# A nanobody against a helical surface of a Leptospira PF04255 protein

The surface this nanobody covers, on a PF04255 family protein from Leptospira, is built from helices and a short connecting loop. Leucines and a valine form a hydrophobic patch, the loop exposes a glycine and a serine, and charged side chains lie around them.

Target sequence: MNKNEFTSIEVIPGYLGGKPFIKGTGVRVSEILDLLLAGISRKGILREYPGICNHDIDSAVSFLEAKLEMARQSQYTHEKVS

Starting nanobody: QVQLVESGGGLVQAGGSLRLSCAASGSLRVISAMGWYRQAPGKQRELVAAIYNDGDIEYADSVKGRFTLSRDNAKNTVYLQMNSLKPEDTAVYYCNVEDIREYWGQGTQVTVSS

Predicted complex (target, then binder):
Amino acid sequence: MNKNEFTSIEVIPGYLGGKPFIKGTGVRVSEILDLLLAGISRKGILREYPGICNHDIDSAVSFLEAKLEMARQSQYTHEKVS
Amino acid sequence: QVQLVESGGGLVQAGGSLRLSCAASGSLRVISAMGWYRQAPGKQRELVAAIYNDGDIEYADSVKGRFTLSRDNAKNTVYLQMNSLKPEDTAVYYCNVEDIREYWGQGTQVTVSS
């Protein structure tokens, strides 16, 4: 069975401002990432959002990393000074 | 880009002591938890002890009073002092670090002979 790194994540135009969220929960990826960046443990995150699981947290991190890689590639291909 | 270096395992007689260490290095950002899990043959991996960035320390009931977890923040290293060891403590001990992602050590064998 082949799984995408983002299998937990969905984007629906017009729902939650079109922002990425965890399927079936309404919990946005940004909410999970904010807690991670604030130093909240996975145990604490699951307590705050009991409808998600550790795999969903992994998906949110993978989503961020993919977005950062895309931004880095865009910067890399743009060599001109102003 | 995060590496975990575990050490301190080995063979010891019942009633003896061992000290495990796990040093985290690399692109560390926000460590939210560090600790140890263990897995004996035929059993599921279980929490032994964890320290959270708020200073809270959690121990498995089976090790309370015998094991002490401590952390050296300057070195991003955790130590598990294991005293009064019993044969049932025999397992592979795995370091676990949460730093945005979750990281696991390779495991170190602890064997307690009677």

All structures and outcomes here are computational predictions, with no experimental check. Numbering runs sequentially along each chain rather than by an antibody scheme, and residues are the binder's unless assigned to the target.

At the start, CDR1 and CDR2 meet the target loop at Gly39 and Ser41, and binder Glu58 pairs with target Lys43. CDR3 covers the hydrophobic patch and reaches target Arg42 and Glu65. Each design is made from, and compared with, the best so far, called the reference.

## CDR3 and CDR2 on the helices and loop

The first design combines p.Arg101Asn and p.Glu102Pro in CDR3. Arg101 forms a salt bridge with target Glu65, and Glu102 lies against target Arg42. By the model, this design is far less likely to bind. It cannot be placed reliably on the target. Losing the charge pair could be responsible, as could proline's restriction of the backbone.

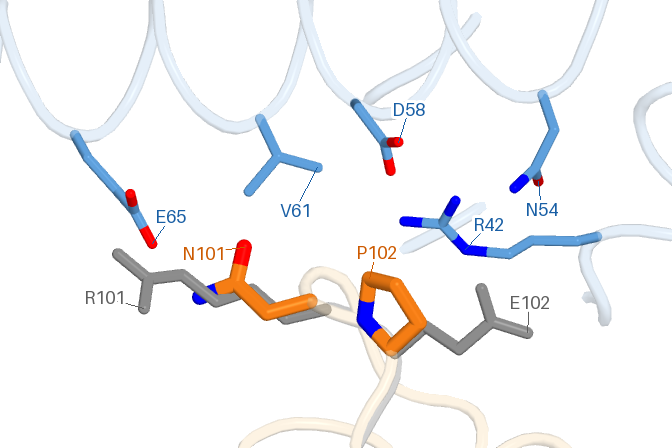
Replacements p.Arg101Asn and p.Glu102Pro are laid onto the earlier pose, with old side chains gray, new ones orange, and target Arg42, Asn54, Asp58, Val61 and Glu65 blue. Here and below, any dashes link polar atoms that lie close in one sampled model; the discussion ignores those that don't recur across predictions.

In CDR2, p.Tyr52Ser replaces a ring that rests on target Ser41. Predicted affinity decreases. The new serine only grazes that residue, which suggests that it is too short to fill the space beside the target loop.

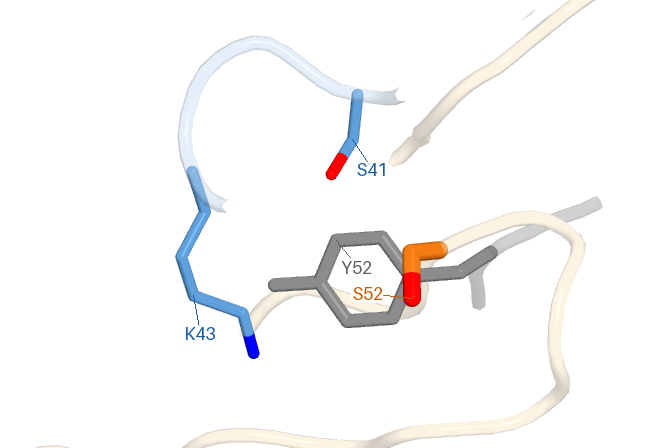
Replacement p.Tyr52Ser is shown with target Ser41 and Lys43.

Next comes p.Ile100Leu in CDR3. Ile100 sits on target Leu36, Leu37 and Val61, and its backbone hydrogen-bonds to target Arg42. The design is predicted to bind more tightly and becomes the reference. Leucine keeps these contacts except target Leu37, and Arg101 gains a hydrogen bond to target Ser62. Meanwhile Ser32 leaves target Ser41, and Asn53 loses its hydrogen bond to the target Gly39 backbone. Moving the side-chain branch away from the backbone may let CDR3 settle more comfortably.

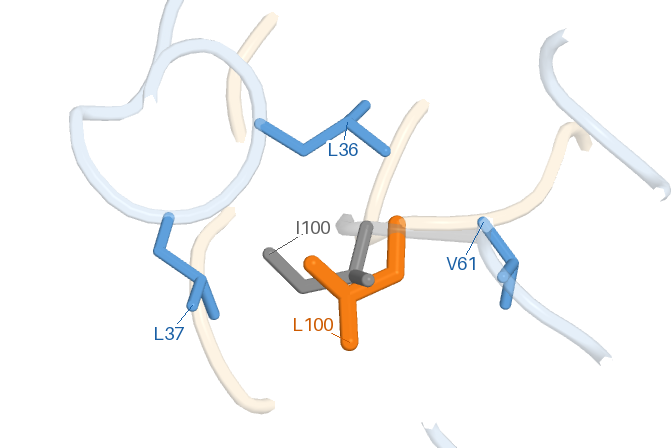
Replacement p.Ile100Leu is shown with target Leu36, Leu37 and Val61.

## The rim around target Leu37 and Gly39

One design pairs p.Arg29Tyr in CDR1 with p.Glu102Ala. Arg29 has no lasting target contact, while Glu102 leans on target Arg42. The result is expected to be a weaker binder. Tyr29 reaches target Leu37 and Ala102 still meets target Arg42, so the contacts leave the decline unexplained.

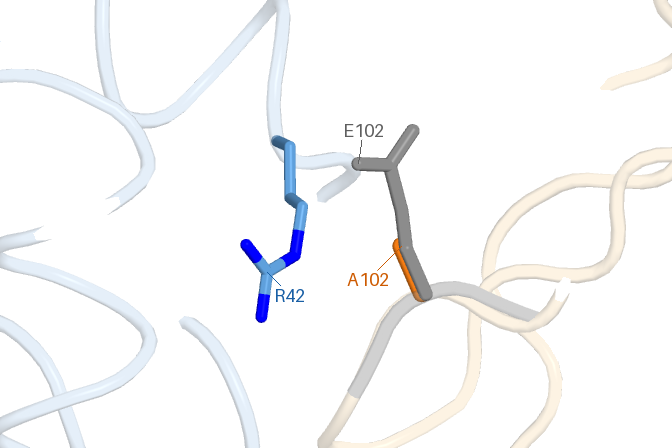
Replacement p.Glu102Ala is shown beside target Arg42.

Made alone, p.Arg29Tyr changes the same unengaged arginine. Predicted affinity again decreases. The ring lies on target Leu37, and Val30 gains contact with target Gly39. Tyrosine is thus enough to cause a loss in this background, despite the added contact.

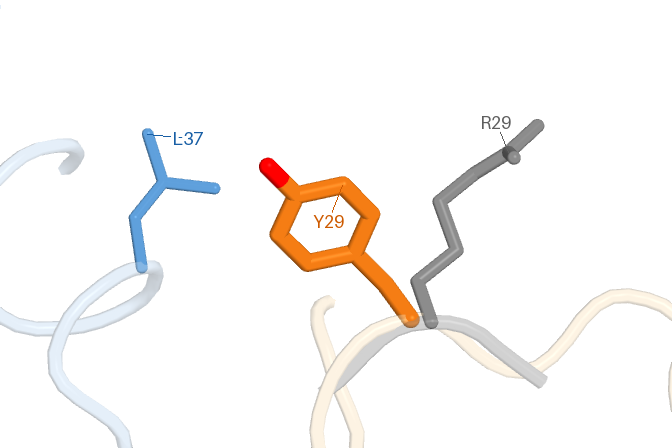
Replacement p.Arg29Tyr is shown beside target Leu37.

The next design carries p.Val30Lys, p.Asn53Trp and p.Glu102Gln. Val30 skims target Leu36 through Gly39, Asn53 brushes target Ala38 and Gly39, and Glu102 contacts target Arg42. It is predicted to bind much more weakly. Lys30 lies along target Ala38 and Gly39, hydrogen-bonding to the alanine's backbone, Trp53 covers target Gly39 and Ile40, and Gln102 stays on target Arg42. Burying charge or bulk against the loop may cost more than these contacts return.

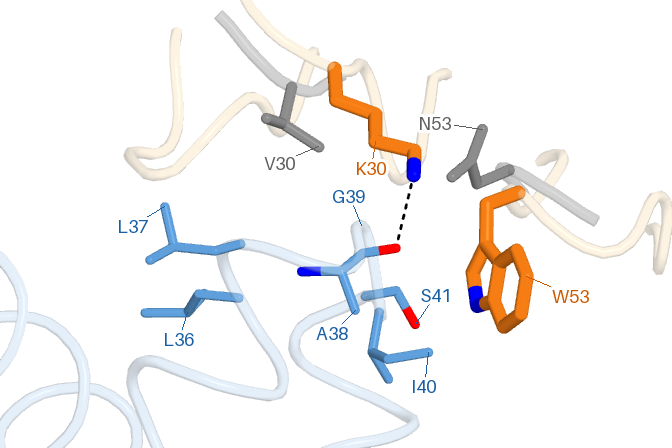
Replacements p.Val30Lys and p.Asn53Trp are shown along target Leu36 through Ser41.

Another combines p.Asn53Asp, p.Glu98Asp and p.Leu100Ile. Asn53 lightly touches the target loop, Glu98 lies against target Arg42 and hydrogen-bonds to its backbone, and Leu100 covers target Leu36 and Val61. Predicted affinity falls steeply, and no dependable complex emerges. Isoleucine has already proved less favorable in the model, and the shorter Asp98 may fail to reach the target backbone, but the effects cannot be separated.

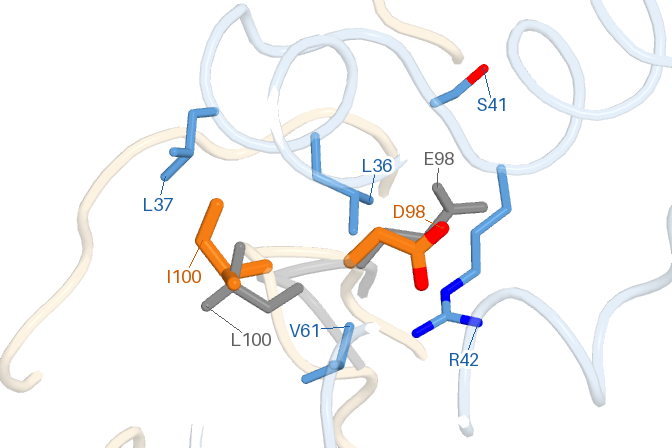
Replacements p.Leu100Ile and p.Glu98Asp are shown with target Leu36, Leu37, Ser41, Arg42 and Val61.

The replacement p.Leu100Ile also comes with p.Val30Ser and p.Glu102Gln, altering the residue on the hydrophobic patch, the valine at its edge and the glutamate on target Arg42. The model makes binding far less likely. Ile100 recovers its original contacts and Gln102 stays on target Arg42, but Ser30 makes no lasting contact. Ser32 shifts from target Gly39 to Ser41, and binder Arg101 loses target Val61 and Ser62. This fits the idea that position 100 influences how its neighbor sits.

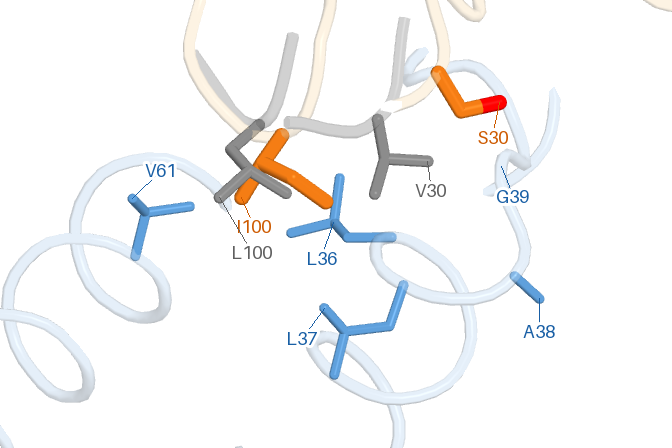
Replacements p.Leu100Ile and p.Val30Ser are shown with target Leu36 through Gly39 and Val61.

On its own, p.Asn53Arg lengthens a side chain that just reaches target Ala38 and Gly39. Predicted affinity is essentially unchanged, and the reference stays. Arginine rests more fully on target Gly39 but finds no charged partner, which may be why it adds little.

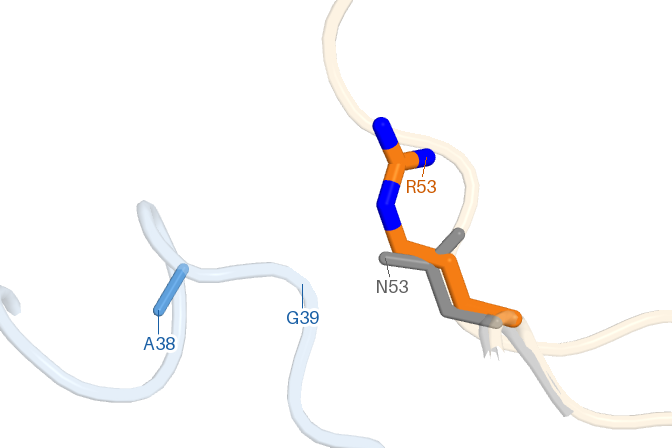
Replacement p.Asn53Arg is shown with target Ala38 and Gly39.

## The hydrophobic patch and the neighboring loop

In CDR3, p.Leu100Met, p.Arg101Tyr and p.Glu102Asp arrive together. Leu100 occupies the patch, Arg101 engages target Val61, Ser62 and Glu65, and binder Glu102 meets target Arg42. A far weaker binder is expected, with no trustworthy placement on the target. As in the first design, the positive charge at 101 is gone, a plausible cause that neither design isolates.

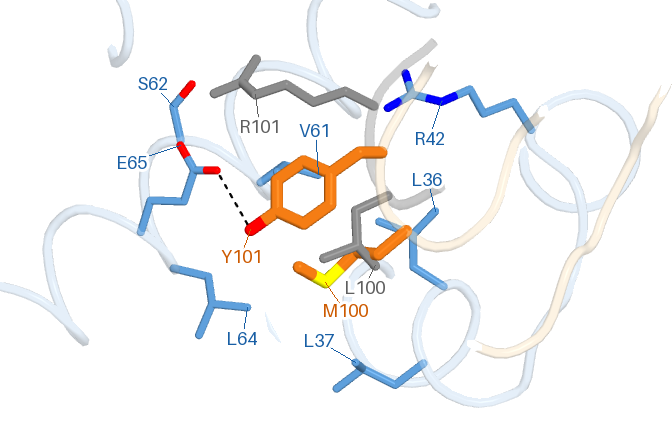
Replacements p.Leu100Met and p.Arg101Tyr are shown with target residues including Leu36, Val61, Ser62 and Glu65.

Across CDR1 and CDR2, p.Ser32Phe, p.Tyr52Phe and p.Glu58Asp change the partners of target Gly39, Ser41 and Lys43, respectively. Modelled affinity drops sharply, and the binding geometry becomes uncertain. Phenylalanine may be too large where serine approaches the target glycine, and the shorter aspartate may strain the salt bridge.

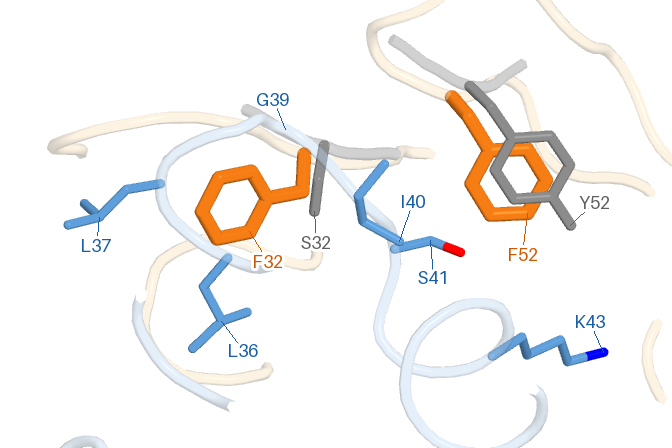
Replacements p.Ser32Phe and p.Tyr52Phe are shown with target residues including Gly39, Ser41 and Lys43.

With p.Ala33Val, a CDR1 residue in glancing contact with target Ser41 grows larger. The design is about as likely to bind as the reference, by the model, and is not kept. Val33 sits against that serine, Tyr52 hydrogen-bonds to target Lys43, and Asn53 closes on target Gly39. There seems to be room here, with little reward for filling it.

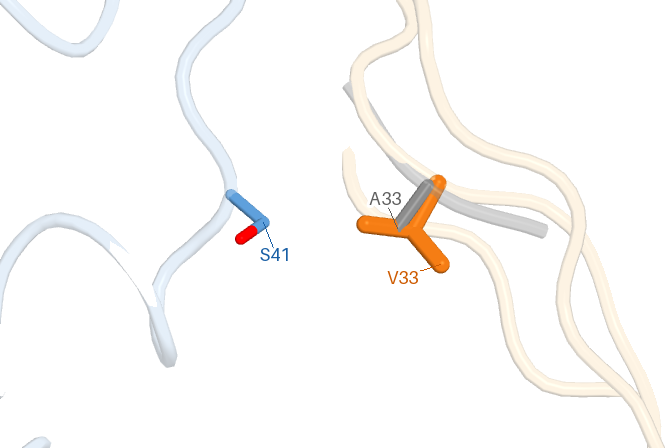
Replacement p.Ala33Val is shown beside target Ser41.

The pair p.Ser32Asn and p.Tyr52Trp changes the residues resting on target Gly39 and Ser41. This design is predicted to bind far more weakly. The model finds no convincing arrangement of the complex. Both side chains grow, so crowding at the loop is a reasonable guess, though either could be responsible.

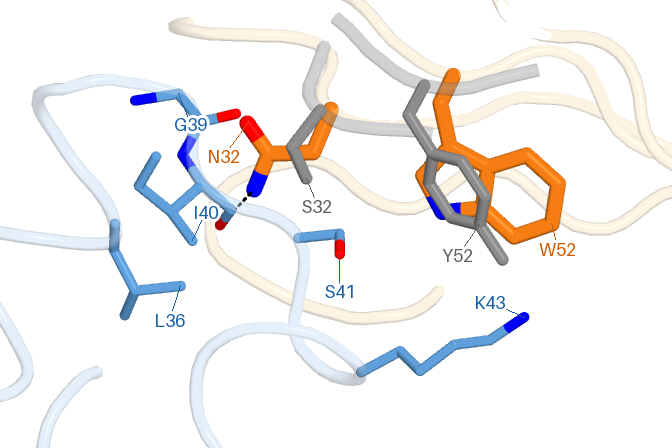
Replacements p.Ser32Asn and p.Tyr52Trp are shown with target Leu36, Gly39, Ile40, Ser41 and Lys43.

Back in CDR3, p.Leu100Phe, p.Arg101Lys and p.Glu102Arg change the residues facing the patch, target Glu65 and target Arg42, respectively. Predicted affinity holds roughly level, so the reference stands. Phe100 spreads over target Leu36, Leu37, Val61 and Leu64. Binder Lys101 keeps the salt bridge but lacks the hydrogen bond to target Ser62. Arg102 pairs with target Asp58 while sitting near the like charge of target Arg42. Gains and penalties may cancel.

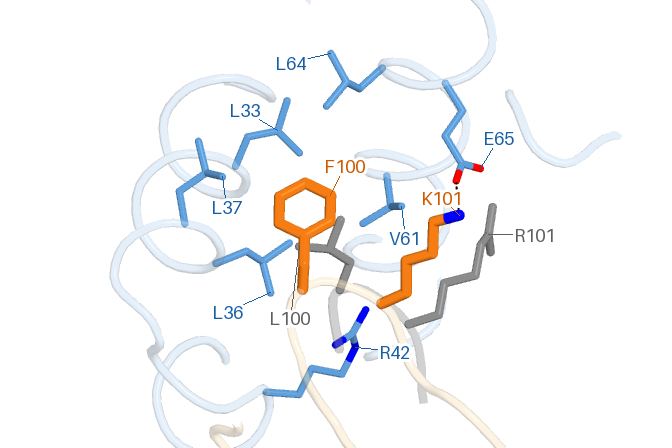
Replacements p.Leu100Phe and p.Arg101Lys are shown with target residues including Leu36, Leu37, Val61, Leu64 and Glu65.

Another design joins p.Val30Ile, p.Glu58Leu and p.Leu100Met. Val30 skims the edge of the patch, Glu58 pairs with target Lys43, and Leu100 lies on target Leu36 and Val61. By the model, binding becomes much less likely, and the nanobody's position is unresolved. Leucine cannot form the salt bridge, although flexible methionine, present in another heavy loss, is also a suspect.

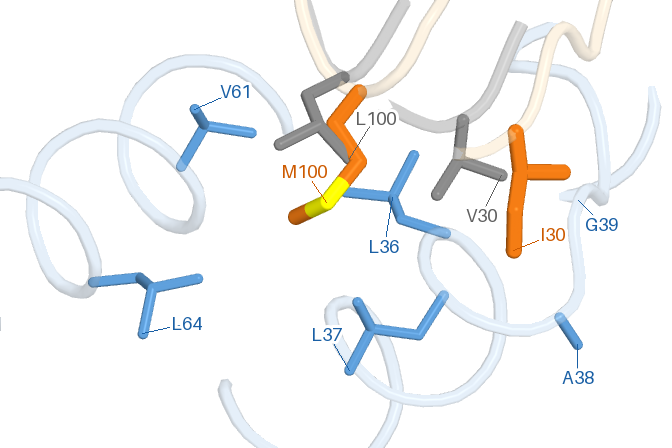
Replacements p.Leu100Met and p.Val30Ile are shown with target Leu36 through Gly39, Val61 and Leu64.

The replacements p.Leu28Phe and p.Leu100Phe change a CDR1 leucine with no stable target contact and the leucine on target Leu36 and Val61. Predicted affinity increases, and this becomes the reference. Phe100 adds target Leu37 and Leu64 while keeping its backbone hydrogen bond. Arg29 gains a salt bridge with target Glu65, and Asn53 settles on target Gly39. Fuller coverage of the patch is the likely reason, though Phe28, still off the target, could contribute indirectly.

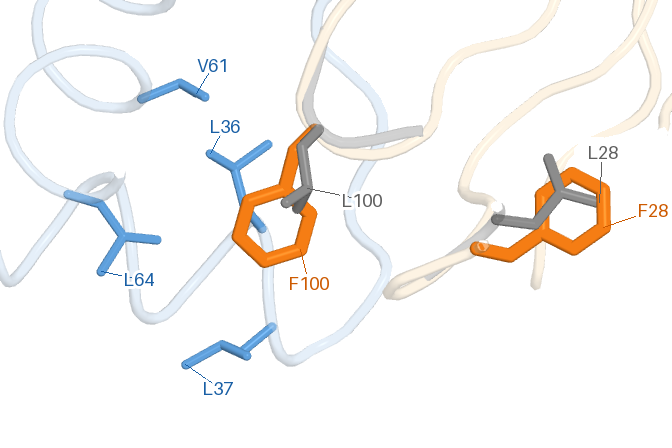
Replacements p.Leu100Phe and p.Leu28Phe are shown with target Leu36, Leu37, Val61 and Leu64.

## The flanks near target Ser41 and Glu65

On this background come p.Ala33Leu and p.Asn53Arg. Ala33 grazes target Ser41, and Asn53 rests on target Gly39. The design is expected to bind about equally well and is not carried forward. Leu33 and Arg53 make only faint contact with the same partners, suggesting that their extra atoms contribute little to the interface.

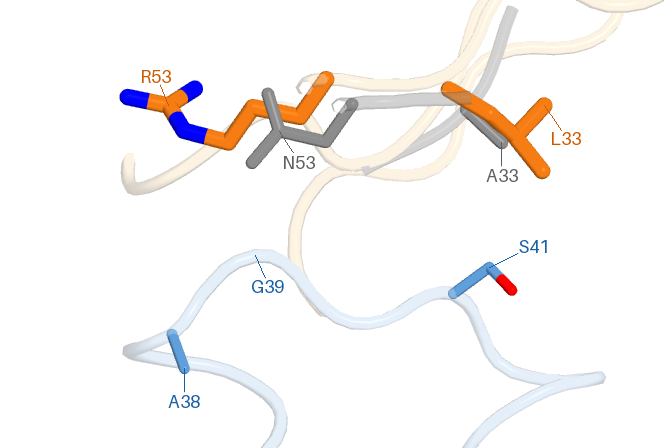
Replacements p.Asn53Arg and p.Ala33Leu are shown with target Ala38, Gly39 and Ser41.

The combination of p.Arg29Tyr, p.Ala33Leu and p.Glu102Ala changes the arginine now paired with target Glu65, the alanine near target Ser41 and the glutamate on target Arg42. It is expected to be a stronger binder and becomes the reference. Tyr29 hydrogen-bonds to target Glu65, while Leu33 and Ala102 only brush their partners. Earlier, this tyrosine lay on target Leu37, which Phe100 now covers. The phenylalanine background may steer it toward a more useful position, but no single replacement can take the credit.

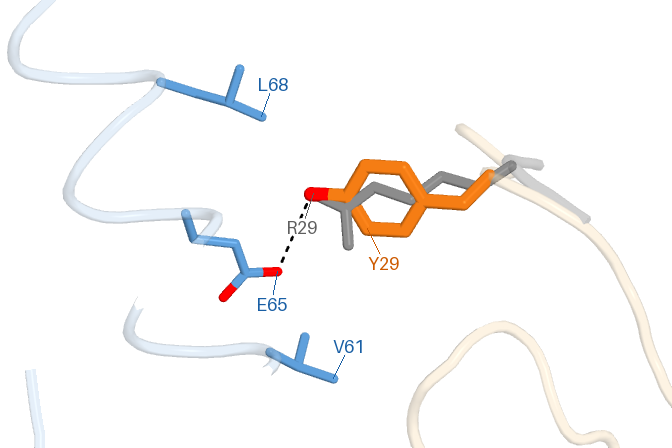
Replacement p.Arg29Tyr is shown with target Val61, Glu65 and Leu68.

## The whole interface

That design is the best overall, carrying p.Leu28Phe, p.Arg29Tyr, p.Ala33Leu, p.Ile100Phe and p.Glu102Ala relative to the start. It is predicted to bind much more tightly than the starting nanobody, and its interface is modelled with confidence.

Final nanobody: QVQLVESGGGLVQAGGSLRLSCAASGSFYVISLMGWYRQAPGKQRELVAAIYNDGDIEYADSVKGRFTLSRDNAKNTVYLQMNSLKPEDTAVYYCNVEDFRAYWGQGTQVTVSS

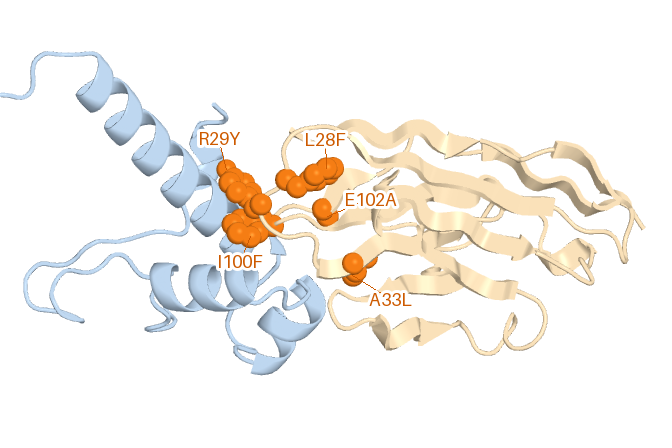
The final complex is shown with the target pale blue, the binder pale orange, and side chains that differ from the start as orange spheres.

The predictions favor a large hydrophobic side chain at binder position 100, over target Leu36, Leu37, Val61 and Leu64. Leucine outperforms isoleucine, and phenylalanine covers the patch most fully in the best designs. Beside it they favor a positive residue at 101 for target Glu65, with arginine also reaching target Ser62. The best design also retains Glu98 against the target Arg42 backbone and Glu58 against target Lys43.

At the target loop, the favored arrangement is a small Ser32 on target Gly39 and Tyr52 on target Ser41, with Val30 nearby on target Leu37. Positions 33, 53 and 102 tolerate some variety. Tyrosine at 29 depends on its surroundings, appearing in an improved design only where it reaches target Glu65.

The predictions argue against cutting Tyr52 down to serine. They also discourage enlarging Ser32, removing the charge at 101, placing methionine at 100, shortening Glu98, and shortening or neutralizing Glu58, although those warnings all come from combined replacements. Extra contacts around the rim do not by themselves raise predicted affinity.